Mutations in a minibinder against a YokE-like PH domain-containing protein

The target is a YokE-like PH domain-containing protein from Lachnospiraceae, or possibly one domain of it. The site spans several strands and the neighboring loops and helices, and mixes nonpolar side chains with polar and charged ones.

Target sequence: MKVQKILLELKKNNLLDDRDIFTYATIQNAFGGAIEVIRGGVLISVCHEKLYIHRAKLDNSYGECYFEFYVSELQDVKGKAGLFGGRFSFVVNGQRYRFQLPSRANAFVDYFTKK

Starting sequence of the 94-residue binder: SLTEEEIEKLARRLAKIVKAYVVEGKISKEEAQRRLREELLKYDDEPYVFFLIELAFASKLKELMKDPEQRKAAEELAGEVRDEIARENDLDLN

The predicted pose of the binder on its target:
Amino acid sequence: MKVQKILLELKKNNLLDDRDIFTYATIQNAFGGAIEVIRGGVLISVCHEKLYIHRAKLDNSYGECYFEFYVSELQDVKGKAGLFGGRFSFVVNGQRYRFQLPSRANAFVDYFTKK
Amino acid sequence: SLTEEEIEKLARRLAKIVKAYVVEGKISKEEAQRRLREELLKYDDEPYVFFLIELAFASKLKELMKDPEQRKAAEELAGEVRDEIARENDLDLN
């Protein structure tokens, strides 16, 4: 599935705005406590002031929404883009979420790490 | 679409291509790039699958190449090919 088709679908569903802030990622640590362990990949997108995390599928589409946060409630946001080692993390409600990012995730990382 | 097993097998093939150049000196840089491009171009419009291939490739490099400097050189070579493919197709995104 082409990237533009995925972007148009996300925008149609109000999961992504015209800034195109999105990435695929894998979770480096399981969400603890009351939520069953999330395995595999996710699609992270930003629409206005909200961040959405959906299940990623092998056909490149997205599935159920795992998490929905206000960007303003993310604490201790860290990110580094890299050729083969992008990373992204933040804290919400005392829980740290860590992700491995694909190569060329610069725009996504810049959104969170630049003022 | 590709299964996880097919992604792993592809990642092993990619890792062997870069090893043939970086470690074994059996092929030129240009030939390694050509072989990598031939394999990776098939997935230039499947961003999640491409990402999973990248992850599996890095894992296979750790398995097949013990020297961190050789792994870095292999990753840079593959990254150059990915950048070339992305430039050819990012015109539709930019």
């Amino acid at each position: 599935m082409k990237v533009q088709k995925i972007l148009l679908e996300l925008k149609k569903n109000n999961l992504l705005d015209d800034r195109d802030i999105f990435t695929y990622a894998t979770i480096q640590n399981a969400f603890g406590g009351a939520i069953e362990v999330i395995r595999g990949g996710v699609l992270i997108s930003v629409c206005h002031e909200k961040l959405y995390i959906h299940r990623a599928k092998l056909d490149n589409s997205y599935g159920e929404c795992y998490f929905e946060f206000y960007v303003s409630e993310l604490q201790d946001v860290k990110g580094k883009a890299g050729l083969f080692g992008g990373r992204f993390s933040f804290v919400v409600n005392g829980q740290r979420y860590r992700f491995q990012l694909p190569s060329r995730a610069n725009a996504f990382v810049d959104y969170f790490t630049k003022k | 679409s590709l299964t996880e097993e097919e992604i792993e097998k592809l990642a092993r093939r990619l890792a062997k291509i870069v090893k043939a150049y970086v470690v074994e000196g059996k092929i030129s840089k240009e030939e390694a790039q050509r072989r990598l491009r031939e394999e990776l171009l098939k997935y230039d419009d499947e961003p999640y699958v491409f990402f999973l291939i990248e992850l599996a490739f890095a894992s296979k490099l750790k398995e097949l190449m013990k020297d961190p400097e050789q792994r870095k050189a292999a990753e840079e070579l593959a990254g150059e090919v990915r950048d070339e493919i992305a430039r050819e197709n990012d015109l539709d995104l930019n």

All structures and binding outcomes here are computed rather than measured. Initially, the binder's third helix lies against target Tyr24, Leu58 and Pro102, while its fourth reaches target Phe84, Ser103 and Arg104. Each variant mutates the running best, beginning with this design.

The Ala58Phe and Ala86Glu variant has a higher predicted affinity than the starting design. In helix 3, Ala58 has no lasting contact, whereas phenylalanine rests against target Phe84. In helix 4, Ala86 only grazes target Arg104, and glutamate forms a salt bridge with it. Aromatic packing and charge pairing may both help, and both mutations are carried forward.

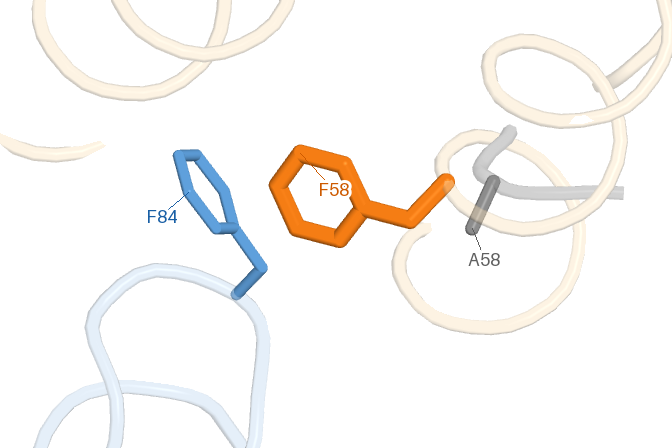
Ala58Phe beside target Phe84, with the old side chain gray, the new one orange and target residues blue. In every panel, a dashed line is a polar contact in that particular model; some don't hold up in repeat predictions, and the text doesn't count them.

Asp45Val with Tyr48Phe yields a binder predicted to grip the target more firmly than the running best. Loop residue 45 trades packing against target Lys2 for a hydrogen bond to it from its own backbone. In helix 3, Phe48 keeps the tyrosine's place among target Tyr24, Gly41 and Ala56 to Leu58, without the hydrogen bonds to target Ile38 and Asn60. Those bonds appear dispensable, and both mutations are kept.

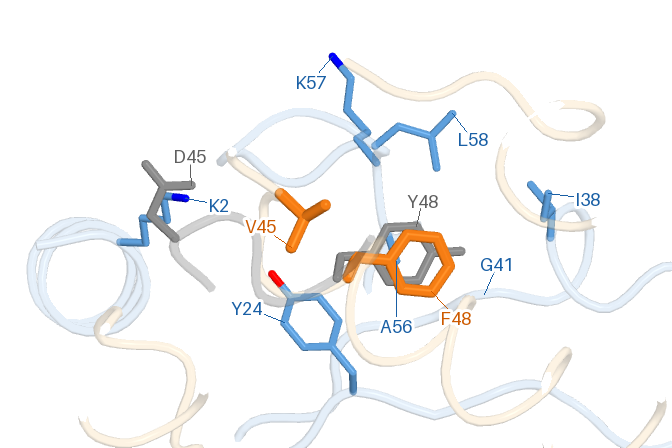
Tyr48Phe and Asp45Val with target Lys2, Tyr24, Ile38 and Leu58.

If the binder takes Leu55Asn, it is expected to bind less strongly. Leu55 in helix 3 lies against target Gln100, while asparagine only brushes that residue and target Thr26. The polar amide probably fills this space less well, and leucine stays.

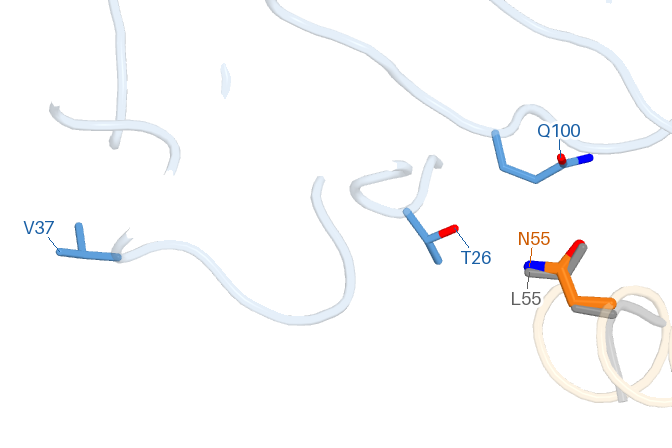
Leu55Asn with target Thr26, Val37 and Gln100.

Carrying Phe58Pro and Lys62Met, the binder is predicted to bind far worse than the running best. Position 58 loses its contact with target Phe84, and position 62 has no stable partner before or after. Proline may also distort helix 3, which holds both positions.

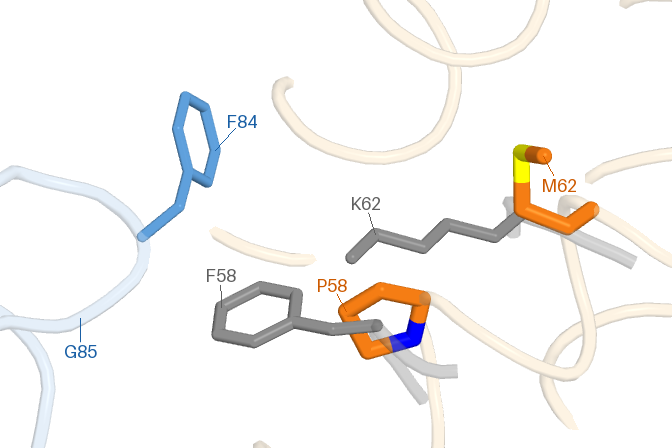
Phe58Pro and Lys62Met with target Phe84 and Gly85.

Phe48Tyr together with Phe58Met greatly weakens predicted affinity. Tyr48 retains most of the ring's contacts but leaves target Gly41, and Met58 scarcely meets target Phe84. A flexible chain may replace a flat ring poorly, although the two effects cannot be separated.

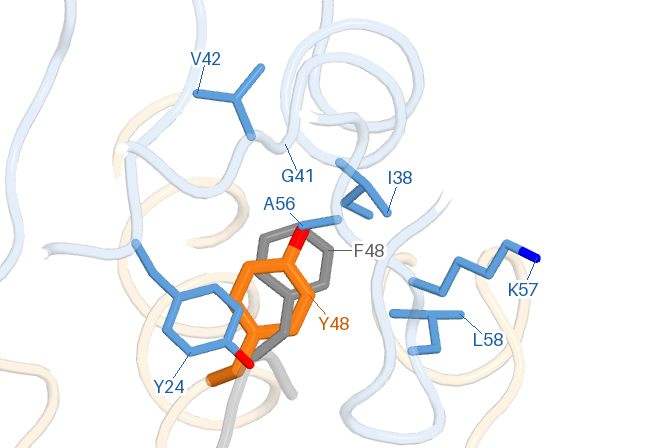
Phe48Tyr with target Tyr24, Gly41 and Ala56 to Leu58.

The Phe58Tyr variant's computed affinity is far lower than that of the running best. Either ring sits against target Phe84, so that contact does not explain the drop. The hydroxyl may disturb the wider fit, since binder Pro47 parts from target Ile6 and Tyr24, and binder Glu54 loses its hydrogen bond to the target Ser103 backbone.

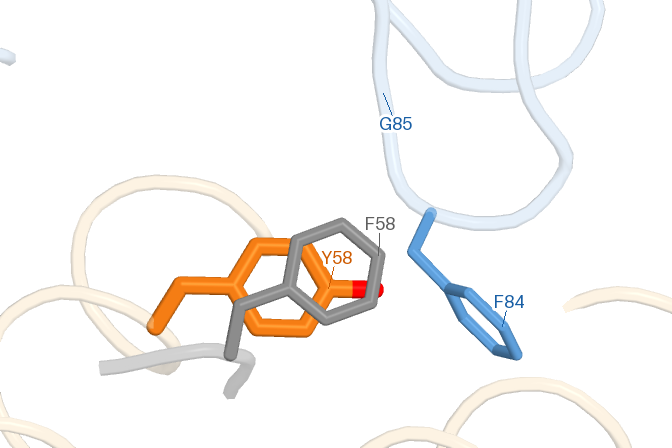
Phe58Tyr with target Phe84 and Gly85.

Glu46Met with Lys62Arg yields a binder modelled to hold the target far less firmly. Loop residue Glu46 lies along target Leu58, Asp59 and Asn60 in the running best, while Lys62 has no consistent contact. The variant cannot be placed reliably on the target, so its contacts and the cause remain unknown.

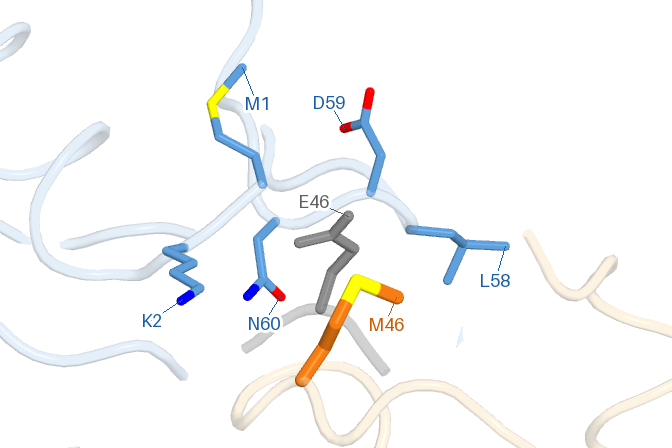
Glu46Met with target Lys2, Leu58, Asp59 and Asn60.

If Phe58Arg is introduced, the binder is expected to bind much less strongly. Arginine still lies against target Phe84 and adds a hydrogen bond to its backbone, but binder Val45 and Pro47 lose their contacts with target Lys2. Together with the tyrosine result, this suggests that position 58 suits a wholly nonpolar ring.

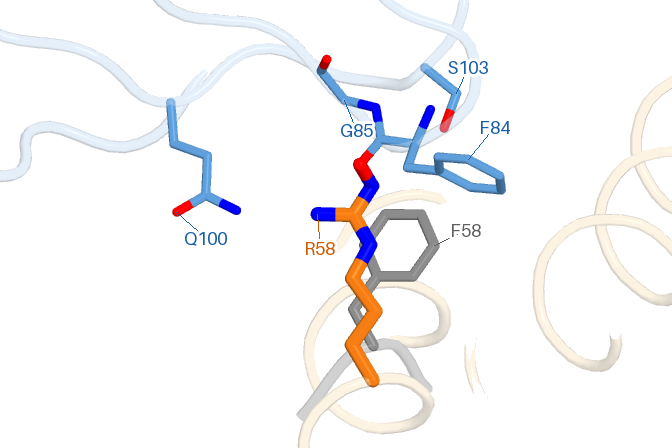
Phe58Arg with target Phe84, Gly85, Gln100 and Ser103.

With Asp90Tyr and Leu93Ile in its C-terminal loop, the binder is predicted to bind far worse. Asp90 hydrogen-bonds to the backbone of target Lys2, Val3 and Gln4, whereas tyrosine merely leans on Lys2. Leu93 reaches target Val3, Phe22, Tyr24 and Pro102, and isoleucine keeps only Val3. Both the compact carboxylate and the shape of leucine may help secure this loop.

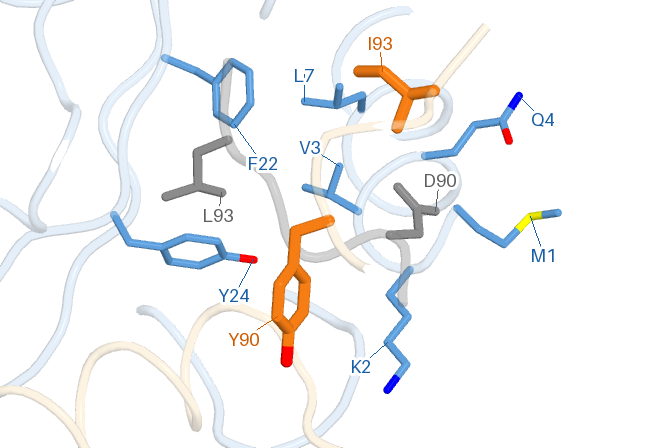
Asp90Tyr and Leu93Ile with target Met1 to Gln4, Phe22 and Tyr24.

Pairing Asp44Leu with Arg71Leu sharply reduces computed affinity. Loop residue 44 gives up a salt bridge with target Lys2, and residue 71 in helix 4 gives up contact with target Phe84. Neither leucine finds a lasting partner, and the binder shifts on the target, so either loss could matter.

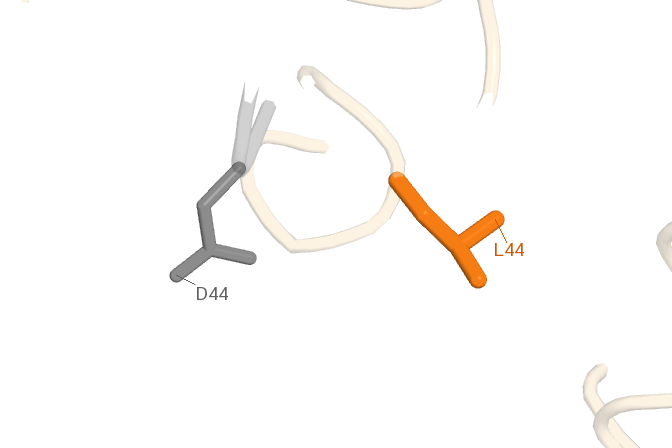
Asp44Leu, with the old binder overlaid on the new pose and no target residue near enough to draw.

The Lys72Ile and Glu75Phe variant has a much lower predicted affinity than the running best. The original helix 4 residues only skim target Leu83, and both replacements settle against target Leu83 and Phe84. These added contacts do not explain the result, though binder Asp90 also loses its hold on target Lys2.

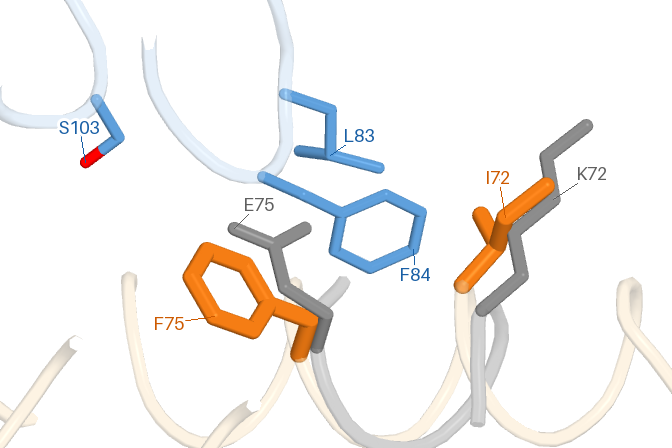
Glu75Phe and Lys72Ile with target Leu83, Phe84 and Ser103.

Phe48Tyr with Leu93Glu gives a far weaker modelled grip. Tyr48 preserves the ring's packing and adds a hydrogen bond to the target Gly41 backbone. Glu93 abandons the leucine's nonpolar patch and only grazes target Met1 and Gln4. A charge probably suits that patch poorly, but Leu93Glu is not tested alone.

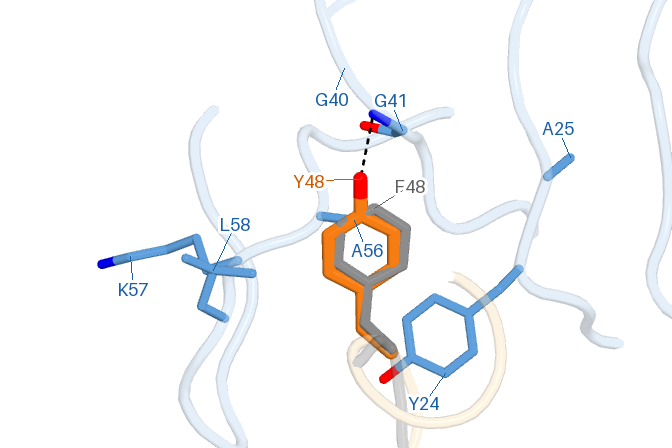
Phe48Tyr with target Tyr24, Ala25, Gly41 and Leu58.

If the binder takes Arg82Leu, it is expected to bind more strongly than the running best. Arg82 in helix 4 has only a marginal contact with target Ser103, and leucine has no stable one, so the benefit seems indirect. Binder Asp83 gains packing against target Arg104, binder Leu91 meets target Lys2, and binder Leu93 forms a backbone-to-backbone hydrogen bond with target Tyr24, although some other contacts lapse. The mutation is carried forward.

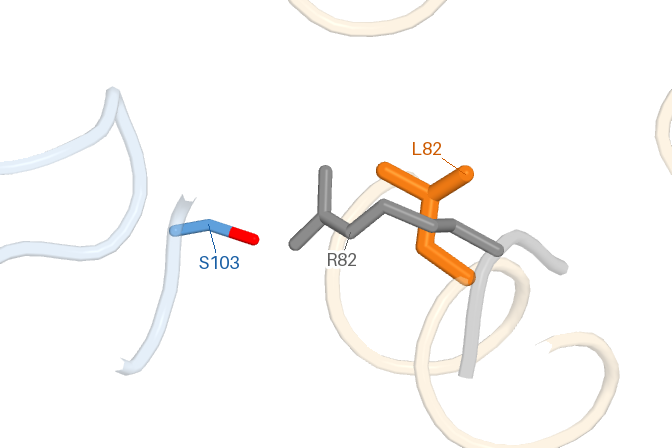
Arg82Leu with target Ser103.

Carrying Ser1Gln and Pro47Phe, the binder is predicted to bind far worse than the running best. Its first residue, previously free, now lightly touches target Leu58 and Asp59. Pro47 fits against target Lys2, Val3 and Tyr24, while phenylalanine meets target Tyr24 and Pro102. The binder moves and loses its Asp44 salt bridge, perhaps because the ring is too bulky for the start of helix 3.

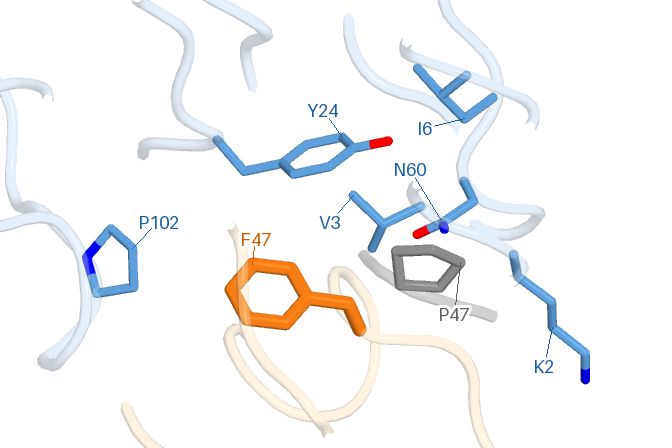
Pro47Phe with target Lys2, Val3, Tyr24 and Pro102.

Asp44Tyr combined with Glu46Leu greatly lowers predicted affinity. Position 44 exchanges its salt bridge with target Lys2 for packing against target Arg104, and position 46 keeps target Asn60 but loses Asp59. As with earlier variants at these positions, the loop appears to prefer its acidic residues.

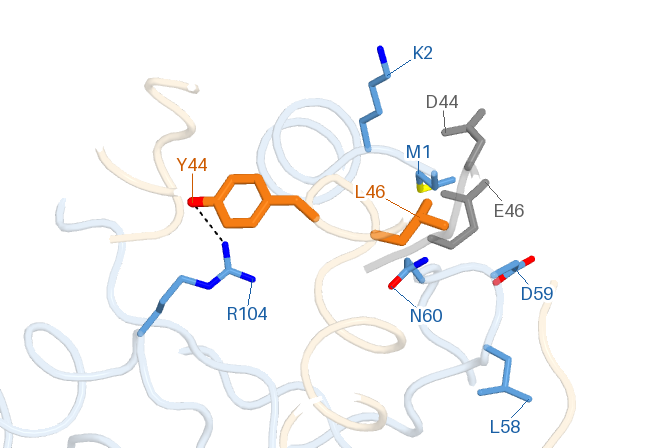
Glu46Leu and Asp44Tyr with target Lys2, Asp59, Asn60 and Arg104.

The Phe48Arg variant's computed affinity is far below that of the running best. Phe48 nestles among target Tyr24, Ile38, Gly41 and Ala56 to Leu58, whereas the arginine variant has no dependable placement from which to read contacts. A positive charge plausibly fits badly in this largely nonpolar pocket beside target Lys57.

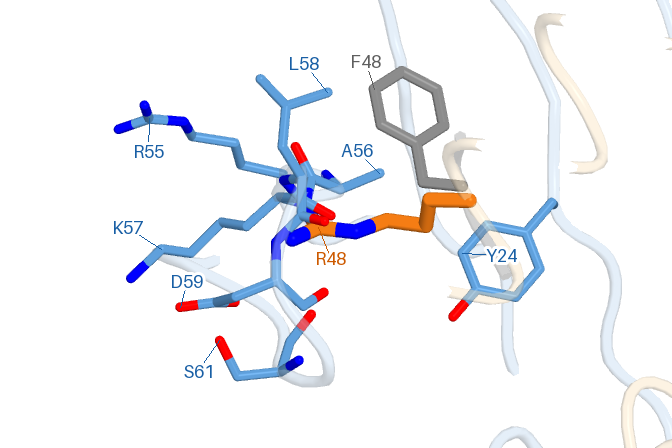
Phe48Arg overlaid on the earlier design's pose, with target Tyr24 and Arg55 to Asp59.

The best design overall carries Asp45Val, Tyr48Phe, Ala58Phe, Arg82Leu and Ala86Glu. It is predicted to bind far better than the start, with a confidently modelled interface.

Final sequence: SLTEEEIEKLARRLAKIVKAYVVEGKISKEEAQRRLREELLKYDVEPFVFFLIELAFFSKLKELMKDPEQRKAAEELAGEVLDEIERENDLDLN

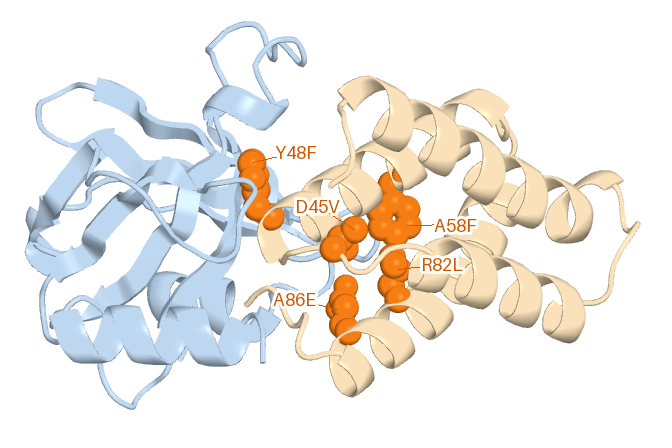
The final complex, with the target pale blue, the binder pale orange and side chains that differ from the start as orange spheres.

The predictions favor a largely nonpolar face on binder helix 3: compact Pro47 against target Val3 and Tyr24, Phe48 between target Tyr24 and Leu58, Leu55 against target Gln100, and Phe58 against target Phe84. Binder Phe51 on the target's strands and binder Glu54 at target Ser103 also contribute contacts, though neither is varied. Around this face, they favor acidic binder residues, with Asp44 at target Lys2, Glu46 along target Asp59 and Asn60, Asp83 and Glu86 at target Arg104, and Asp90 on the target's N-terminal backbone. Leucine is favored at binder position 93, against target Tyr24 and Pro102, and at binder position 82, apparently indirectly.

The predictions disfavor arginine at binder positions 48 and 58, tyrosine at 58 and asparagine at 55. On the less specific evidence of paired mutations, they also disfavor replacing the loop acids at 44, 46 and 90, enlarging Pro47, charging position 93, or adding hydrophobic bulk at 72 and 75.